Q: The target is a HigA family addiction module antidote protein from bacteria: MVRIPTHRQPTPPGEMLLEEFLLPMSITQRQLADAIHVPYQRINEIVNGRRGITPATALRLAKFFEVSPDFWMNLQLRWDLYQAQQSESHGLQNNKKQGACPHRQNSKWQFW

The starting antibody Fv is: VH: QVQLVQSGAEVKKPGASVKVSCRASGYTFTNHGLHWVRQAPGQGLEWMGWSFPKDGRTNYTQKFQGRVTLTTDTSINTAYMELSRLRPDDTAVYYCARFRIYGDDDDDKNPWGQGTLVTVSS VL: QSVLTQPPSASGSPGQSVTISCTGTSNMTDFFVFLSWYQHHPGKAPKLMIYEVSKRPSGVPDRFSGSKSGNTASLTVSGLQAEDEADYYCNSLYKPYTWVFGGGTKLTVL

Modelled complex:
Amino acid sequence: MVRIPTHRQPTPPGEMLLEEFLLPMSITQRQLADAIHVPYQRINEIVNGRRGITPATALRLAKFFEVSPDFWMNLQLRWDLYQAQQSESHGLQNNKKQGACPHRQNSKWQFW
Amino acid sequence: QVQLVQSGAEVKKPGASVKVSCRASGYTFTNHGLHWVRQAPGQGLEWMGWSFPKDGRTNYTQKFQGRVTLTTDTSINTAYMELSRLRPDDTAVYYCARFRIYGDDDDDKNPWGQGTLVTVSS
Amino acid sequence: QSVLTQPPSASGSPGQSVTISCTGTSNMTDFFVFLSWYQHHPGKAPKLMIYEVSKRPSGVPDRFSGSKSGNTASLTVSGLQAEDEADYYCNSLYKPYTWVFGGGTKLTVL
């Protein structure tokens, strides 16, 4: 289950790519783009927060960095849900949670 | 001007430790991984690892199996490589270097330190 | 497991061309965007001659050139001069978090 931060902004996926991978490893955005066969502009927009990581891009990043594709997709999911939470906070207060059922464990699905 | 200046030569006995310093100037120290490379007599260049000064993360080859410790002190723009349990085959010239050759910005340099000879002999 | 393989030596007469190879395993071909060539004179720090397979840093003479074919990169030194006598190393990302050097090639100018 993906945990959604409620008190802090999660790390943007592009910031994770830049700060945790490219800068420590001495890799430029152009070198990465070339290595995973995508346009430089796509990597630049991801790093600058103007473009999200799609499943196709996540697969290429995962292959290159030898991490699971869900590492990148979970980063993007946490970011997108947090942003949606901030913009939808009024409407979400009106949604009801599903109540407990006497015949099952009280486990709640928390999508957001 | 971008510079990496290393500490002077060291002579050590087997079993000891050595700590080599690498002082950086002329660039934003925290924005770049710093790499360590050595060359033993008659051998080629061997990459040892990197440290990232912003948060102290490191990565290095398995060959050094917990014998190497890479640290940084951002208050004085200095990186350190400590190698413990020295053996005679650790005799080498040790270099620090910044491997980011060309980037999106003005950081297009590839500076190397001048090298530090570490001699390990009984 | 293989790494970057270079011939141990190469030689040429002044004015000739010499080519030094650097061969990785087939799974390294996608990392060759990270491939660089270093010149190393004894007693000095290594000097970058070629980066990203074929690009020259400012100040490197155009008689130094790089290329690749498949899993082999090549450094060519044309118009060979006495000062070109040195050790030459290829260097690349080996795994996403590590770097590797080739074994080095001693270039002798006859």

A: Every structure and binding outcome here comes from prediction, and none from measurement.

Q: With each chain numbered sequentially, how would heavy G103D change engagement with the target?

A: Predicted engagement stays about the same, so the swap is dropped. Gly103, in CDR-H3, only grazes target Thr28. Aspartate forms a salt bridge with target Arg30, but that brings no clear net gain.

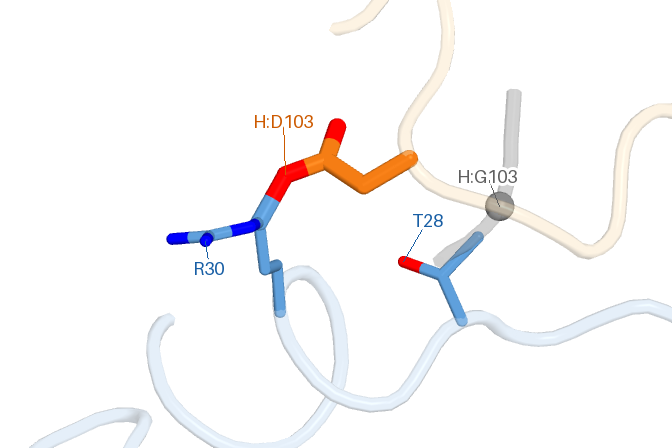
Heavy G103D beside target Thr28 and Arg30, with the old side chain gray, the new one orange and target residues blue. Each close-up shows one of several predicted models, with close polar atoms joined by dashes; the text counts only contacts that most of the models share.

Q: What is the expected effect of light F31M on binding?

A: Essentially none, and phenylalanine stays. Both side chains pack against target Phe64 from CDR-L1, so one hydrophobic group seems to stand in for the other.

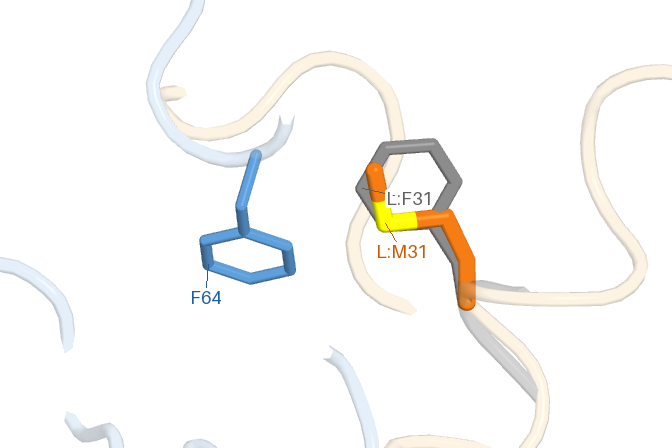
Light F31M with target Phe64.

Q: Does light Y97V show enhanced affinity over the working design?

A: No, predicted affinity is diminished. Tyr97, in CDR-L3, lies against target Phe21 and Met25. Valine is probably too short to cover that hydrophobic patch, though the variant cannot be placed reliably on the target.

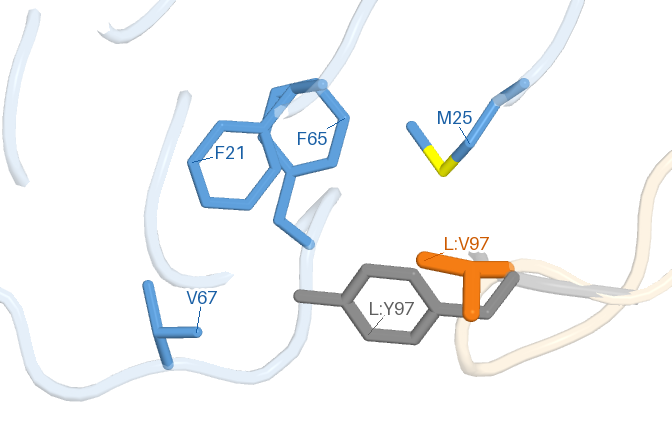
Light Y97V with target Phe21, Met25, Phe65 and Val67.

Q: How would heavy F52I change engagement?

A: It weakens modelled engagement. Phe52, in CDR-H2, rests on target Leu23 and Pro24. The variant's binding geometry is uncertain, but a flat ring may fit against proline better than branched isoleucine does.

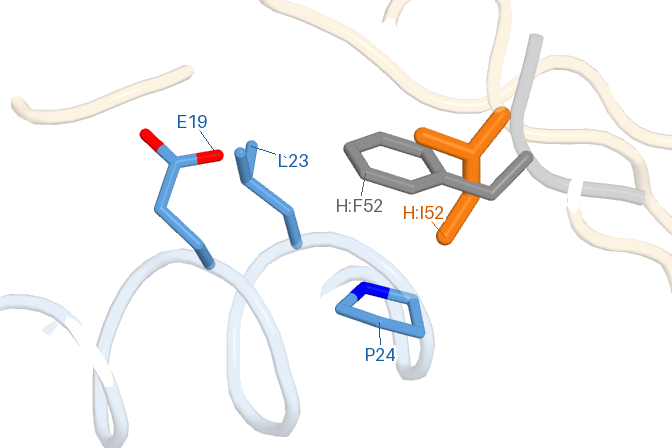
Heavy F52I with target Glu19, Leu23 and Pro24.

Q: What should heavy G33D do to binding?

A: It is expected to diminish binding. Gly33, in CDR-H1, makes a backbone-to-backbone hydrogen bond with target Leu23. So close an approach may leave no place for a charged carboxylate, although no dependable model of the complex confirms this.

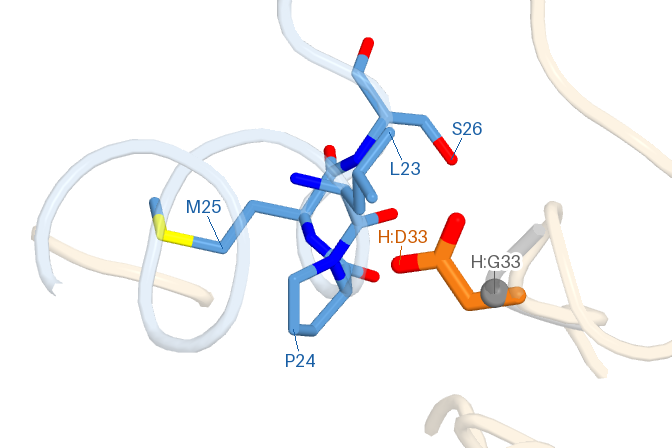
Heavy G33D, laid onto the earlier design's pose, with target Leu23, Pro24, Met25 and Ser26.

Q: Does heavy D104G enhance affinity?

A: No, computed affinity falls. Asp104, in CDR-H3, touches and hydrogen-bonds to target Gln29. Glycine removes that side chain and may loosen the loop, but the variant's position on the target is unclear. The starting sequence remains the working design.

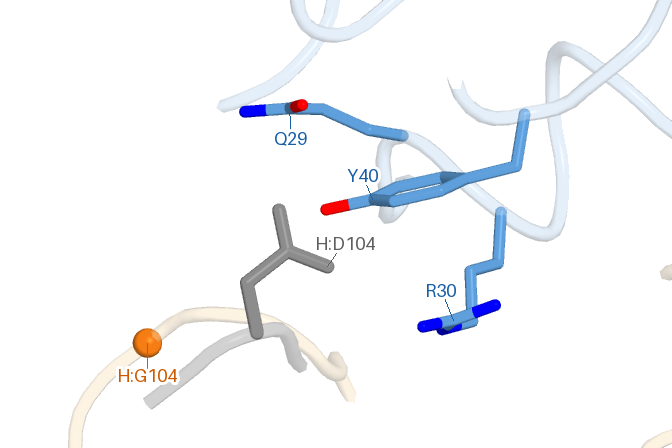
Heavy D104G, laid onto the earlier design's pose, with target Gln29, Arg30 and Tyr40.

Q: How would light F31Y change engagement?

A: It greatly strengthens predicted engagement, giving a new working design. Tyrosine keeps the packing against target Phe64 and adds a hydrogen bond to its backbone. That extra anchor, which neither phenylalanine nor methionine supplies, plausibly explains the gain.

Other contacts shift too. Heavy Trp50 and light Tyr97 now bond to the backbones of target Pro24 and Glu20, respectively, while heavy Gly33 and His35 lose their bonds to target Leu23 and Ser26.

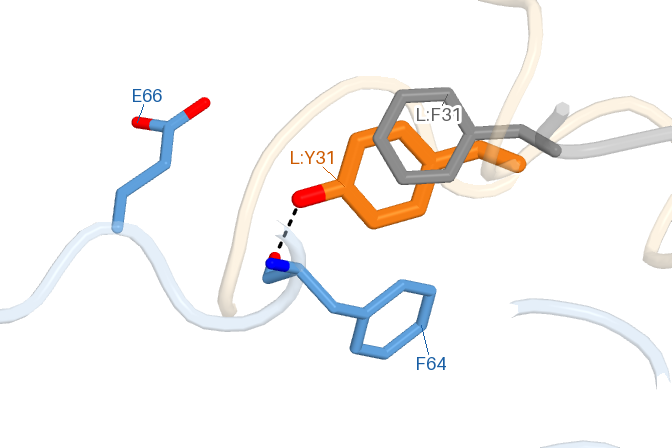
Light F31Y with target Phe64 and Glu66.

Q: What is the expected effect of heavy G103D on this background?

A: Binding is expected to diminish, so glycine stays. Gly103 has no consistent contact here, whereas aspartate leans on target Gln29 without the earlier salt bridge. Heavy Gly33 and His35 regain their bonds, but heavy Trp50 and light Tyr97 lose theirs. The swap seems to undo part of the arrangement that came with light Tyr31.

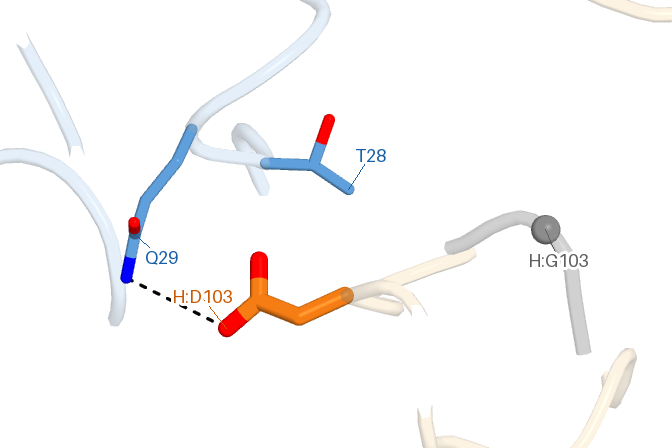
Heavy G103D with target Thr28 and Gln29, the old binder laid onto the new pose.

Q: Does heavy D108Y show enhanced affinity?

A: Yes, predicted affinity is enhanced, and the swap joins the working design. Neither residue at this CDR-H3 position touches the target consistently, so direct contacts do not explain the gain. Heavy Tyr102 now packs against target Leu23, which suggests that removing a charge from this acidic loop, or adding a ring, changes how it sits.

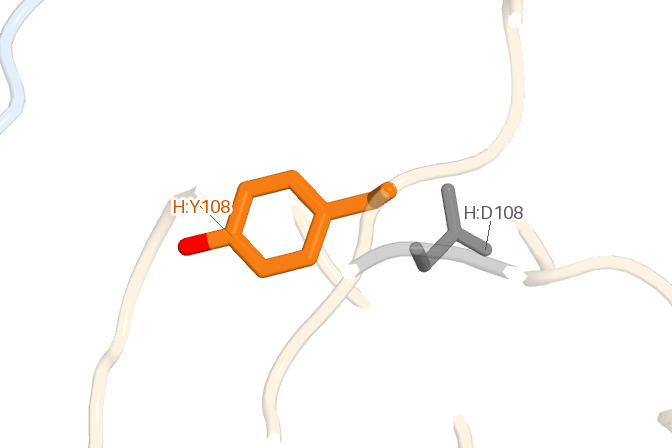
Heavy D108Y, with no target residue close enough to be drawn.

Q: How would heavy Y102L change engagement?

A: Modelled engagement is about unchanged, and the swap is dropped. Leucine gives up tyrosine's contact with target Leu23 and only brushes Thr28. That contact therefore looks dispensable, and is a doubtful explanation for the preceding gain.

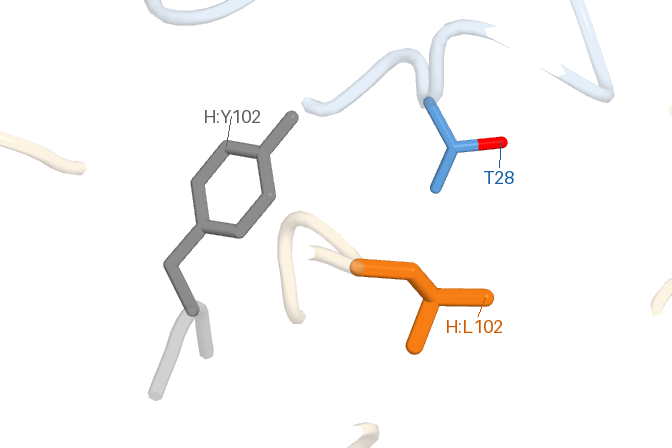
Heavy Y102L with target Thr28, the old binder laid onto the new pose.

Q: What should heavy H32Y/Y102D do to binding?

A: The pair is expected to diminish binding sharply. In CDR-H1, His32 has no lasting contact and Tyr32 scarcely reaches target Leu23. Asp102 leaves Leu23 to pack against target Thr28 and hydrogen-bond with Gln29. However, heavy Trp50, light Tyr31 and light Tyr97 all lose their bonds to the target backbone. Those losses may outweigh the new contacts, though neither swap can be blamed alone.

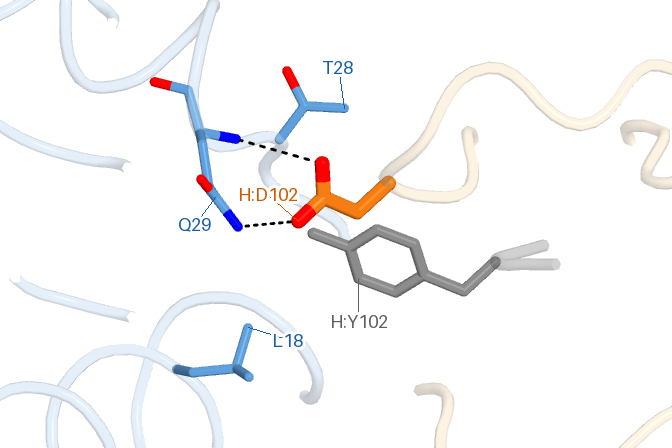
Heavy Y102D with target Leu18, Thr28 and Gln29, the old binder laid onto the new pose.

Q: Does heavy G33S/Y102D enhance affinity?

A: Yes, computed affinity rises, and both swaps enter the working design. Where Gly33 only skims target Pro24, serine hydrogen-bonds to its backbone, while heavy Trp50 loses its bond there. A small, neutral side chain may fit where aspartate apparently does not. Asp102 trades tyrosine's Leu23 contact for a faint one with target Thr28.

Heavy His35 also regains its bond to target Ser26, and both light-chain tyrosines keep their backbone bonds. The credit belongs to the pair, since neither swap appears alone.

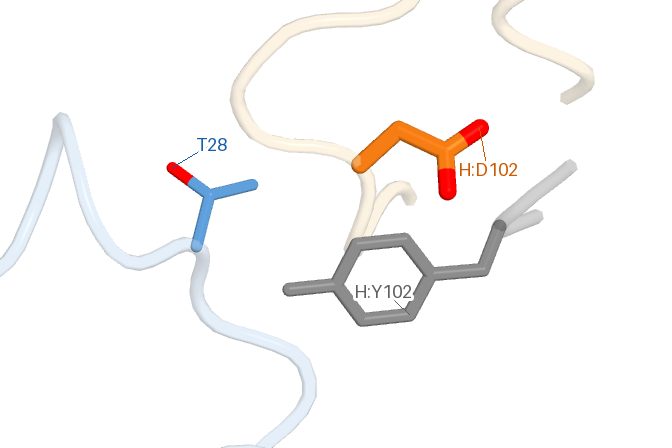
Heavy Y102D with target Thr28, the old binder laid onto the new pose.

Q: How would heavy F99W change engagement?

A: It strengthens predicted engagement and is carried forward. Phe99, in CDR-H3, hardly reaches target Ser26, whereas tryptophan packs against it. The larger ring probably fills a gap, outweighing a lost contact between light Trp99 and target Ile27.

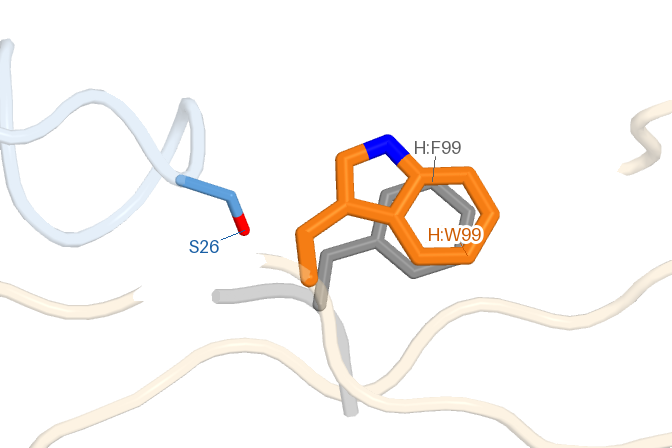
Heavy F99W with target Ser26.

Q: What is the expected effect of heavy R100P/G103D?

A: Binding is expected to fall steeply. Arg100 packs against target Thr28, while proline only grazes Ser26. Neither residue at 103 makes a steady contact. Heavy Asp102, which in the working design now rests on target Thr28 and bonds to the Gln29 backbone, loses both contacts. Light Trp99 also loses its bond to the target Met25 backbone. Proline may distort CDR-H3, but G103D could contribute too.

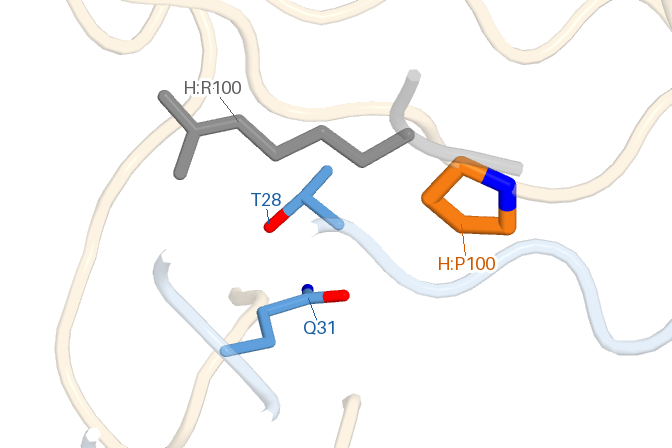
Heavy R100P with target Thr28 and Gln31.

Q: Does heavy G103D/light Y97G show enhanced affinity?

A: No, modelled affinity is diminished. Unlike glycine, heavy Asp103 forms hydrogen bonds along target Thr28, Gln29 and Arg30, but heavy Asp102 loses its contacts there. Light Gly97 gives up tyrosine's bond to the target Glu20 backbone and most of its contact with Met25. Light Tyr31 loses its backbone bond as well. The effects cannot be separated, but the heavy loop seems merely to exchange contacts while the light chain loses anchors.

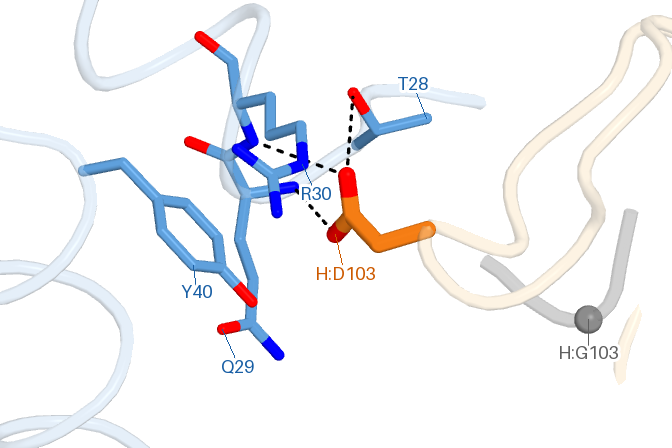
Heavy G103D with target Thr28, Gln29, Arg30 and Tyr40, the old binder laid onto the new pose.

Q: How would light V33L/Y97K change engagement?

A: It greatly weakens predicted engagement. In CDR-L1, leucine touches target Asp34 and Ala35 just as valine does. Lys97 still lies against target Met25 but lacks tyrosine's bond to the Glu20 backbone. Light Trp99 loses its Met25 backbone bond, and a new bond from light Tyr31 to target Glu66 does not appear to compensate. Losing Tyr97 is the likelier cause, given the earlier swaps there, though V33L is not cleared.

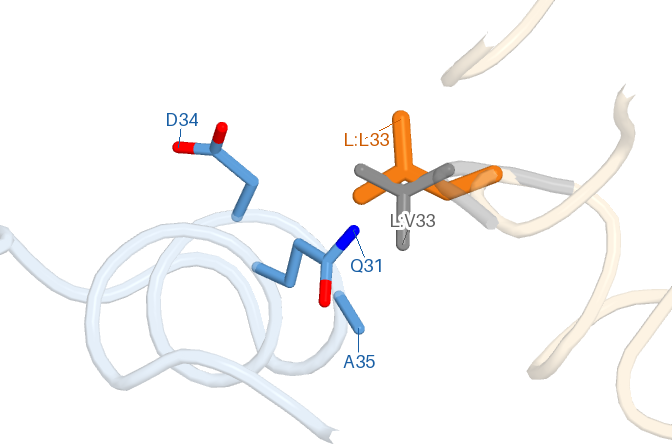
Light V33L with target Gln31, Asp34 and Ala35.

Q: Which design comes out best overall?

A: The one carrying light F31Y and heavy G33S/F99W/Y102D/D108Y. It is predicted to bind far better than the start, with a confidently modelled interface: VH: QVQLVQSGAEVKKPGASVKVSCRASGYTFTNHSLHWVRQAPGQGLEWMGWSFPKDGRTNYTQKFQGRVTLTTDTSINTAYMELSRLRPDDTAVYYCARWRIDGDDDDYKNPWGQGTLVTVSS VL: QSVLTQPPSASGSPGQSVTISCTGTSNMTDYFVFLSWYQHHPGKAPKLMIYEVSKRPSGVPDRFSGSKSGNTASLTVSGLQAEDEADYYCNSLYKPYTWVFGGGTKLTVL

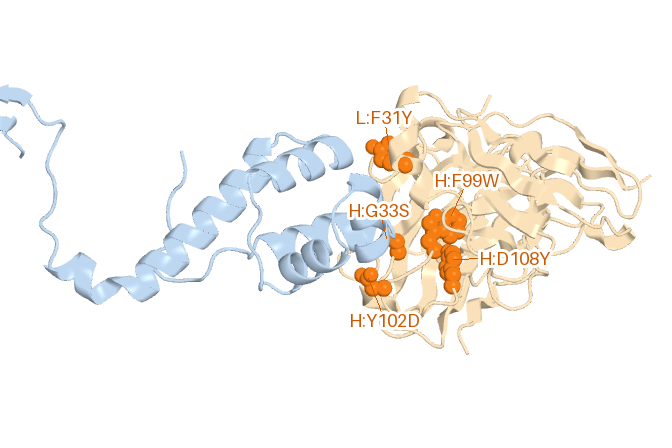
The whole final complex, with the target pale blue, the binder pale orange and side chains that differ from the start as orange spheres.

Q: What does this target want from a binder?

A: The predictions favor aromatic side chains that cover its hydrophobic surface and also hydrogen-bond to its backbone. Light Tyr31 does both at target Phe64. Light Tyr97 covers target Met25 and bonds to Glu20, while light Trp99 bonds to Met25. Light Phe34 adds packing against target Ile27, Ala35 and Phe64.

On the heavy chain, they favor rings at 50 and 52 against target Leu23 and Pro24, and tryptophan at 99 against Ser26. Small, polar heavy Ser33 bonds to target Pro24 and heavy Asp102 to Gln29, though they are supported only as a pair. Heavy Lys54 and Arg57 complement target Glu19 and Glu20, and heavy 108 does better as tyrosine than aspartate despite making no steady contact.

The predictions argue against replacing light Tyr97, putting isoleucine at heavy 52 or aspartate at heavy 33, and reducing heavy Asp104 to glycine. Heavy H32Y and R100P are suspect, though seen only in pairs. No variant with heavy G103D improves, even when it adds a salt bridge or hydrogen bonds, so a new contact has to be weighed against those lost elsewhere.